Designing a minibinder against a tail fiber domain-containing protein

A phenylalanine on a loop of the target, a tail fiber domain-containing protein, lies against the first helix of a 69-residue minibinder, whose third strand meets a target strand nearby. All structures and binding effects described here are inferred by computation, and none has been observed.

Target sequence: MYGGIVSDEGVDEVQLAEIEEIALSATPGPWYVRYFDDQVAMNLIAVGTRAGDAVQRFPEFDSSGVVAATLVQHPRYVDISDGKWEENARFIAESRHVVPMLVAEVRRLRARLGQLGETE

Starting binder: MSPEEYKELLKLRAKRFLQISEKLAKDNDASKFEVRIEDKDEYINIYASIEAPNATINLTLYLPKKPPQ

Co-folded model of the target and the binder:
């Protein structure tokens, strides 16, 4: 006998809609990690809408399309993080497309589970 | 390093910070670019505020008046 009802105790549809609204209202993707360095005043690890090569240096860097940045002042007088600047930037950039994808997948799986429950 | 060398380093850092902030403003088509200086007993903070169509960018440079240990 198959037909168990899957609980909605996890992320409910109100929460999914809120997550989706946050994602849809943000700057469209794709987002990329970009690196800017001047070795004098600051290093930026930025998330932006333009793909970039490896490290770019002032004045040659193109900083257009920045949506978020983690600033590391040179020298690093303020280092309150766990040293995960690059990892955090990658997570932010990847989340731009992963979040909507997961929302869609959750909805797809829930629809399939509902169908399986109806076909007992 | 000597006090004079350190002062020259601070000037270079301030200059480069402002150059980078201005480039960020220009590259992002900012409608507003403002700079503010906060001069305290032990440090100087320089703030750059950039308003652009897709982002508000705020940068701070911390310049301790004495070399750190």
């Amino acid at each position: 006998m198959y037909g168990g009802i899957v609980s909605d105790e996890g992320v409910d549809e109100v929460q999914l809609a809120e997550i989706e609204e946050i994602a849809l209202s943000a700057t469209p993707g794709p987002w990329y990690v970009r690196y800017f360095d001047d070795q004098v005043a600051m290093n930026l690890i930025a998330v932006g809408t333009r793909a970039g090569d490896a490290v770019q240096r002032f004045p040659e860097f193109d900083s257009s399309g920045v949506v978020a940045a983690t600033l590391v002042q040179h020298p690093r007088y303020v280092d309150i993080s766990d040293g995960k600047w690059e990892e955090n930037a990658r997570f932010i950039a990847e989340s731009r497309h992963v979040v909507p994808m997961l929302v869609a997948e959750v909805r797809r799986l829930r629809a399939r589970l509902g169908q399986l429950g109806e076909t007992e | 390093m000597s006090p004079e060398e350190y002062k020259e380093l601070l000037k270079l850092r301030a200059k480069r910070f402002l150059q980078i902030s201005e480039k960020l403003a220009k590259d992002n088509d900012a409608s507003k670019f403002e700079v503010r200086i906060e001069d305290k007993d032990e440090y100087i903070n320089i703030y750059a505020s950039i308003e652009a169509p897709n982002a508000t960018i705020n940068l701070t440079l911390y310049l301790p008046k004495k070399p750190p240990q």

Each step alters the incumbent, the best design up to that point.

1. Binder K23 rests on target F58 and F61 and hydrogen-bonds to the F61 backbone, while binder D27 hydrogen-bonds to target S63, touches S64 and sits near the like-charged D62. With K23->M + D27->G, would the complex be more or less stable? Less stable, by prediction, so the starting design stays. The variant cannot be placed reliably on the target. Lost polar side chains or a helix loosened by glycine could be responsible.

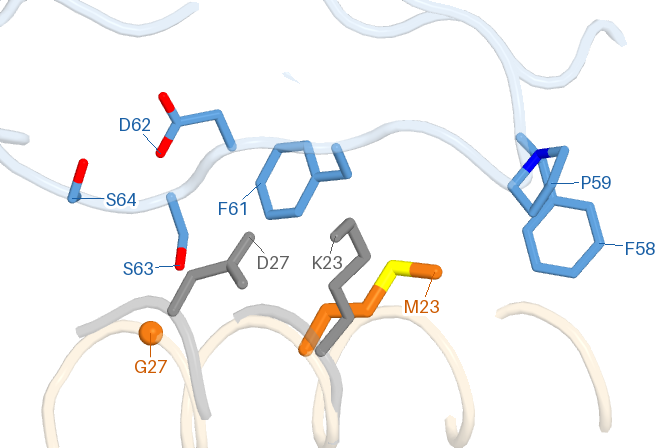
K23->M + D27->G near target F58, F61, D62 and S63, with old side chains gray, new ones orange and target residues blue. Here and below, any dashes link polar atoms that lie close in one sampled model; the text goes by what most predictions agree on, which may be fewer bonds.

2. Binder R16 lies against target D38, V40, A41 and F58, and binder N28 hydrogen-bonds to the target backbone at S63, G65 and V66. How does R16->P + N28->M compare with the incumbent? It probably underperforms, and is dropped. No dependable arrangement of the complex emerges. Proline tends to break helices and methionine lacks asparagine's amide, so either change may do the harm.

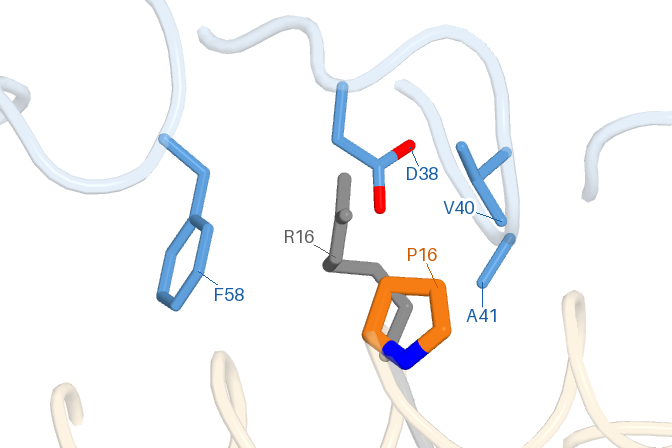
R16->P, overlaid on the earlier design's pose, with target D38, V40, A41 and F58.

3. In the binder helix, I20 sits among target D38, M42, F58 and F61, a turn away from binder K23 and its contacts with target F58 and F61. What does I20->Y + K23->M do to affinity? Predicted affinity decreases, and the incumbent stands. The binder's position becomes uncertain. Tyrosine may be too bulky here, although its effect cannot be separated from the methionine's.

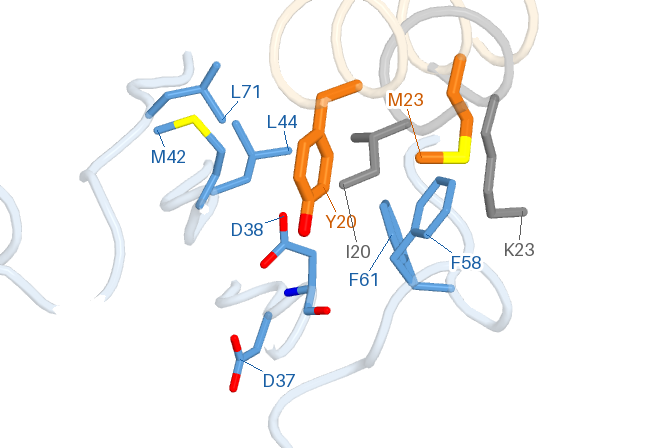
I20->Y + K23->M with target D38, M42, L44, F58 and F61.

4. Binder Q19, on the same helix, touches only target F58. Would one expect Q19->W to bind less well than the incumbent? No, far better binding is predicted, and the variant becomes the incumbent. The tryptophan lies against target F36, F58, P59 and F61, and its broad ring probably suits this aromatic patch much better than a small polar amide does. Elsewhere, binder R16 gains a hydrogen bond to the target D38 backbone, and binder R13 shifts from target V40 and P75 to A41 and Y77.

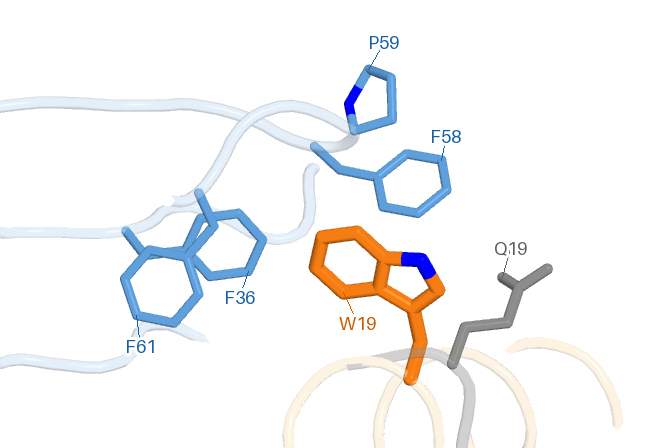
Q19->W with target F36, F58, P59 and F61.

5. Binder E42 is in a loop and has no lasting contact with the target. Does E42->D reduce affinity? Yes, computed affinity seems to decrease, so E42 stays. The aspartate makes no lasting contact either. Binder R13 loses touch with target Y77, but the contacts do not explain how shortening this loop side chain has such an effect.

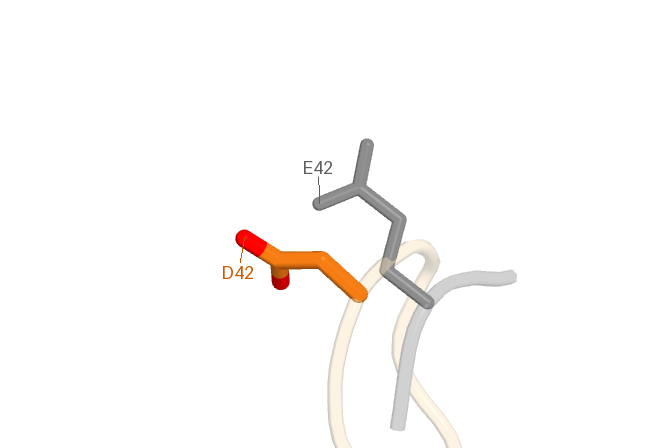
E42->D, with no target residue close enough to draw.

6. Binder F17 reaches from the helix to target M42 and L71. Is it true that F17->V and the incumbent bind about equally? No, the variant is predicted to bind worse and is set aside. Valine only grazes target M42 and misses L71, which suggests it is too short for this hydrophobic surface. Other contacts rearrange, including a new salt bridge from binder R16 to target D38, without making up the loss.

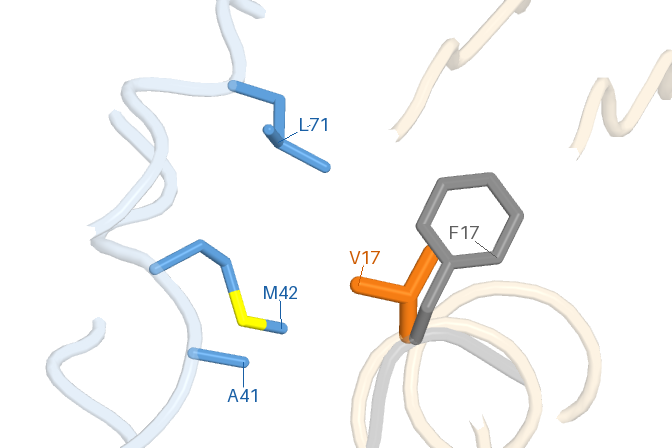
F17->V with target A41, M42 and L71.

7. Binder A55, in the third strand, sits against target V67. Would A55->R make the complex more or less stable? Much less stable in the model, so alanine remains. No trustworthy pose is found for the variant. A long, charged side chain probably cannot fit where a methyl group meets a nonpolar valine.

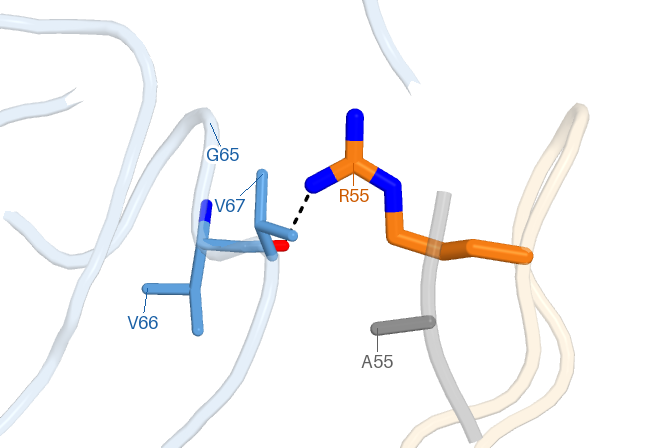
A55->R with target G65, V66 and V67.

8. Binder R16 now hydrogen-bonds to the target D38 backbone and lies along D38, V40 and F58. How does R16->L fare against the incumbent? It is predicted to underperform by a wide margin and is discarded. The complex has no well-defined geometry. Leucine is comfortable in a helix, so the likelier cause is the loss of arginine's reach and hydrogen-bonding tip.

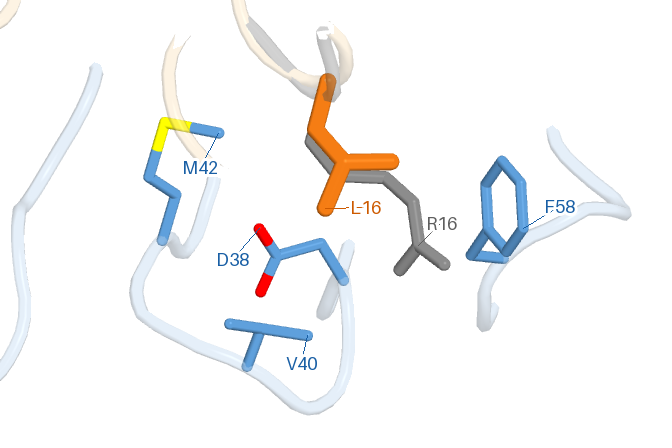
R16->L with target D38, V40, M42 and F58.

9. Binder N58, in the third strand, makes no consistent target contact. What is the effect of N58->P on affinity? Predicted affinity increases, and the change is carried forward. The proline just brushes target A69. Binder L24 and I57 gain contact with target V66, while target M42 gains binder R13 and loses binder F17. Proline often disrupts strands, but here it may hold the backbone in a shape that seats its neighbours better.

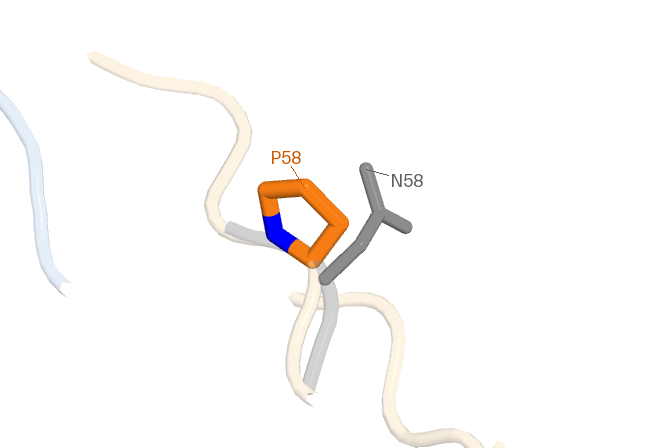
N58->P, with no target residue within drawing range.

10. Binder S2 lies in the loop at the start of the chain and does not engage the target. Would one anticipate weaker binding from S2->T? No, comparable binding is expected, and the incumbent is retained. Threonine also stays off the target, which probably accounts for the tie, though binder I20 trades target M42 for F61.

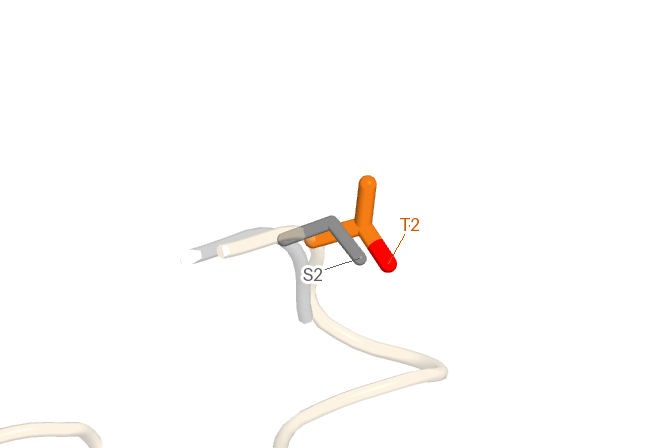
S2->T, with no target residue near enough to show.

11. Binder R13, in the helix, touches target A41, M42 and Y77 and hydrogen-bonds to Q73, whereas binder A52, in the second strand, has no steady partner on the target. Does R13->L + A52->S reduce affinity? No, modelled affinity seems to increase, and both changes enter the incumbent. Leucine gives up the hydrogen bond but keeps the packing and adds target V40, while the serine remains unengaged. Binder P64 gains target Y77, and binder R16 and I20 lose their packing on target D38 and M42, respectively. Leucine plausibly suits this largely nonpolar patch, but neither change can be credited alone.

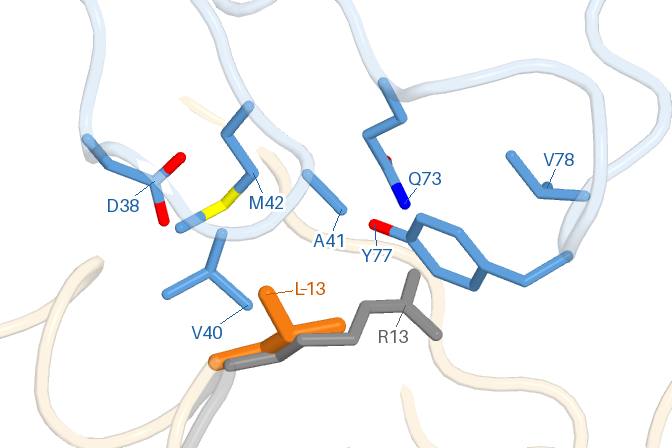
R13->L with target V40, A41, M42, Q73 and Y77.

12. Binder N28 hydrogen-bonds to the target backbone at S63, G65 and V66, and binder P68, in the tail, rests on target Y77. Is it true that N28->V + P68->T binds about as well as the incumbent? No, it is predicted to bind far worse and is rejected. Its placement on the target is unresolved. Valine's side chain cannot make the amide's hydrogen bonds, a plausible cause, though removing the proline ring may also matter.

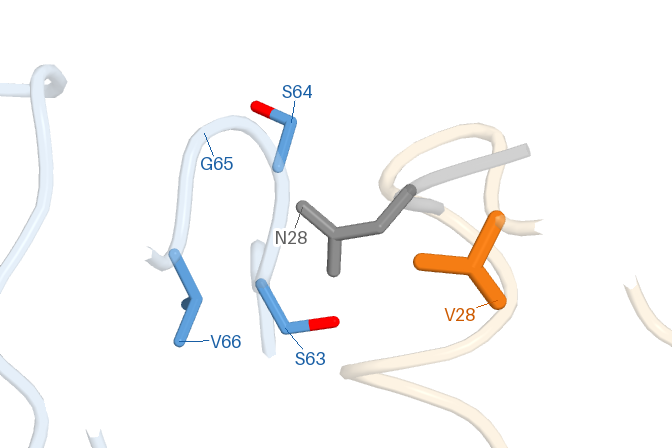
N28->V, overlaid on the earlier design's pose, with target S63, S64, G65 and V66.

13. Binder S2 still has no regular target contact. If S2->T goes into the present incumbent, is the complex more or less stable? About equally stable, by prediction, so serine stays. The threonine again finds no partner. Binder P64 and P68 pick up target V78, and P64 leaves target Y77, with no apparent net effect.

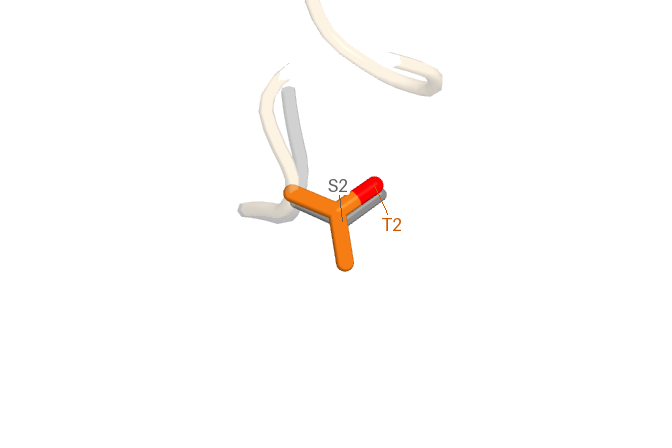
S2->T, with no target residue close enough to appear.

14. Binder R16 retains its hydrogen bond to the target D38 backbone and its contacts with V40 and F58. How does R16->A measure up to the incumbent? It is computed to fall far short, and arginine is kept. No reliable pose results. Alanine, like leucine, favors helices, which strengthens the inference that this site needs the arginine side chain itself.

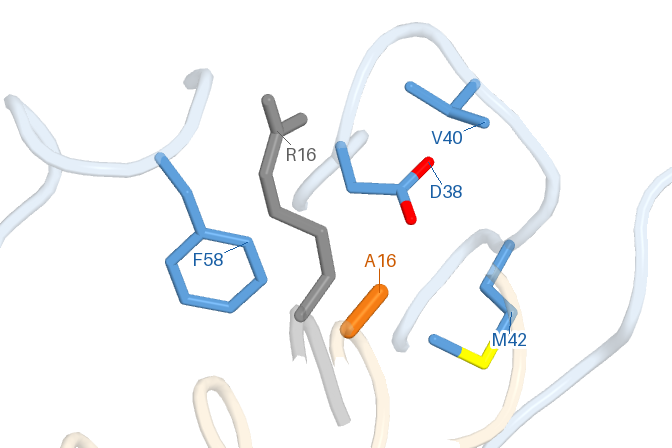
R16->A with target D38, V40, M42 and F58.

15. Binder N28 bonds to the target backbone at S63, G65 and V66, while binder Y62, in the third strand, touches target V78 and makes a backbone hydrogen bond to Q73. What does N28->R + Y62->Q do to affinity? Predicted affinity decreases sharply, and neither change is kept. The binder cannot be positioned with confidence. Arginine can donate hydrogen bonds but may be too long to reproduce asparagine's fit, and losing the tyrosine ring could contribute.

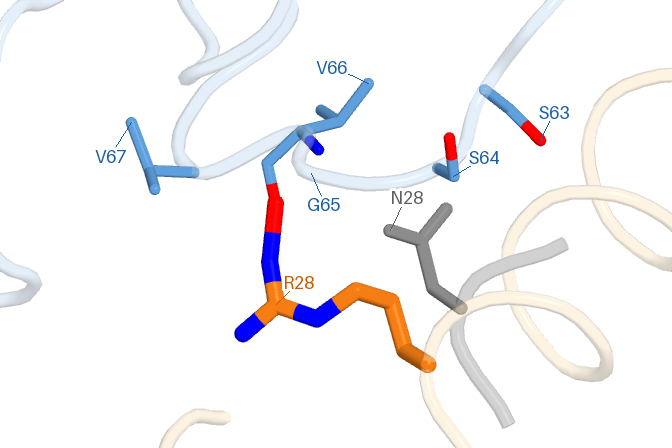
N28->R with target S63, S64, G65, V66 and V67.

16. Binder K23 touches target F61 and hydrogen-bonds to its backbone, while its own backbone bonds to target S63. Would one anticipate that K23->S binds less well? No, comparable binding is predicted, and the incumbent is unchanged. Serine loses the bond to target F61 but keeps the other contacts, and binder I20 and L24 now touch that ring too. The lysine's hydrogen bond therefore seems dispensable, or is offset by the new packing.

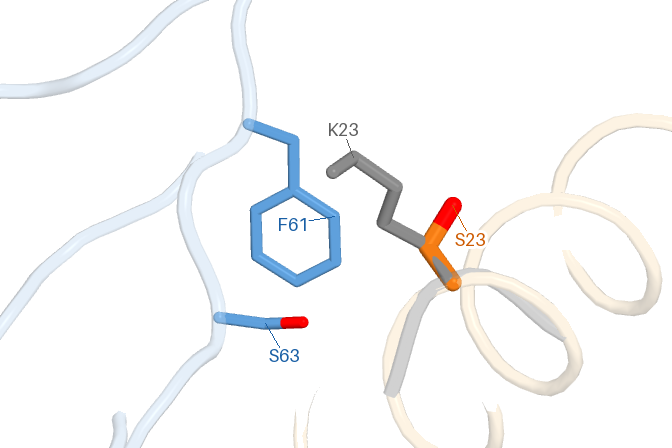
K23->S with target F61 and S63.

17. Binder N54, in the loop before the third strand, lies against target V67. Does N54->I reduce affinity? No, computed affinity seems steady, and asparagine stays. Isoleucine only skims target T27, G65, V66 and V67, probably burying too little surface to profit from being hydrophobic.

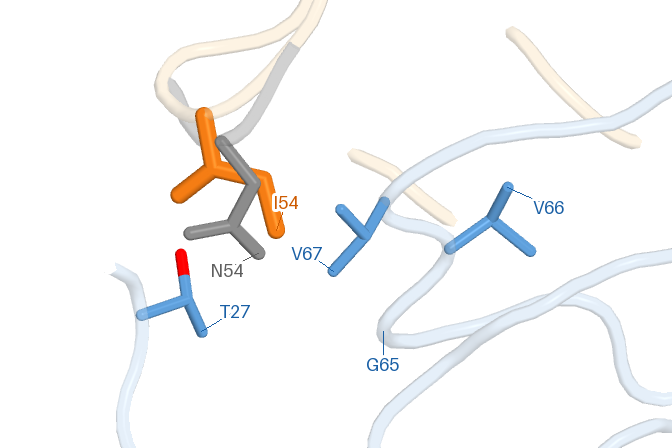
N54->I with target T27, G65, V66 and V67.

The best design overall is the incumbent from step 11. It carries R13->L + Q19->W + A52->S + N58->P, has a confidently modelled interface and is predicted to bind far better than the start.

Final binder: MSPEEYKELLKLLAKRFLWISEKLAKDNDASKFEVRIEDKDEYINIYASIESPNATIPLTLYLPKKPPQ

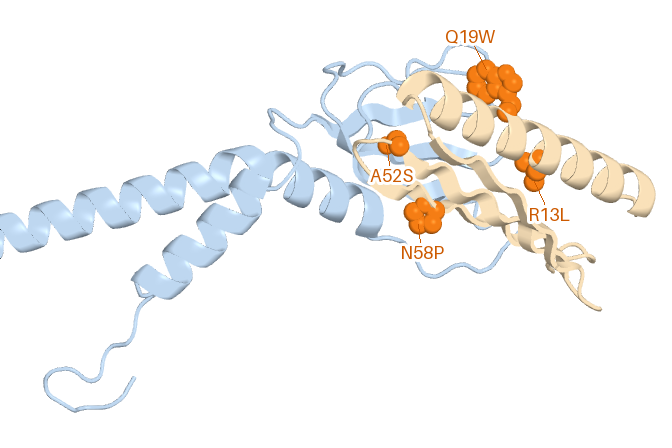
The whole final complex, with the target pale blue, the binder pale orange and side chains that differ from the start as orange spheres.

What does this target want from a binder? The predictions favor a helix that combines hydrophobic packing with hydrogen bonds to the backbone of target loops. The clearest gain comes from tryptophan at binder position 19, against target F36, F58, P59 and F61. They also favor arginine at binder position 16, reaching the target D38 backbone, and a large hydrophobic residue at 17, against target L71. Binder I20 and L24 cover target L44. Leucine at binder position 13 appears to suit target V40, A41, M42 and Y77, and the short polar binder residues D27 and N28 appear to suit the target loop from S63 to V66, although the evidence for these positions comes from paired changes.

Along the binder's third strand, the predictions favor a small residue at 55 and proline at 58, while binder I57, L59 and L61 supply packing and the Y62 backbone bonds to target Q73. Binder positions 2, 23 and 54 tolerate the single changes tried, without gain. The predictions argue most strongly against replacing binder R16 or putting a bulky, charged residue at 55. They also disfavor shrinking binder F17, every paired change that removes N28, and shortening E42, even though it makes no lasting contact with the target.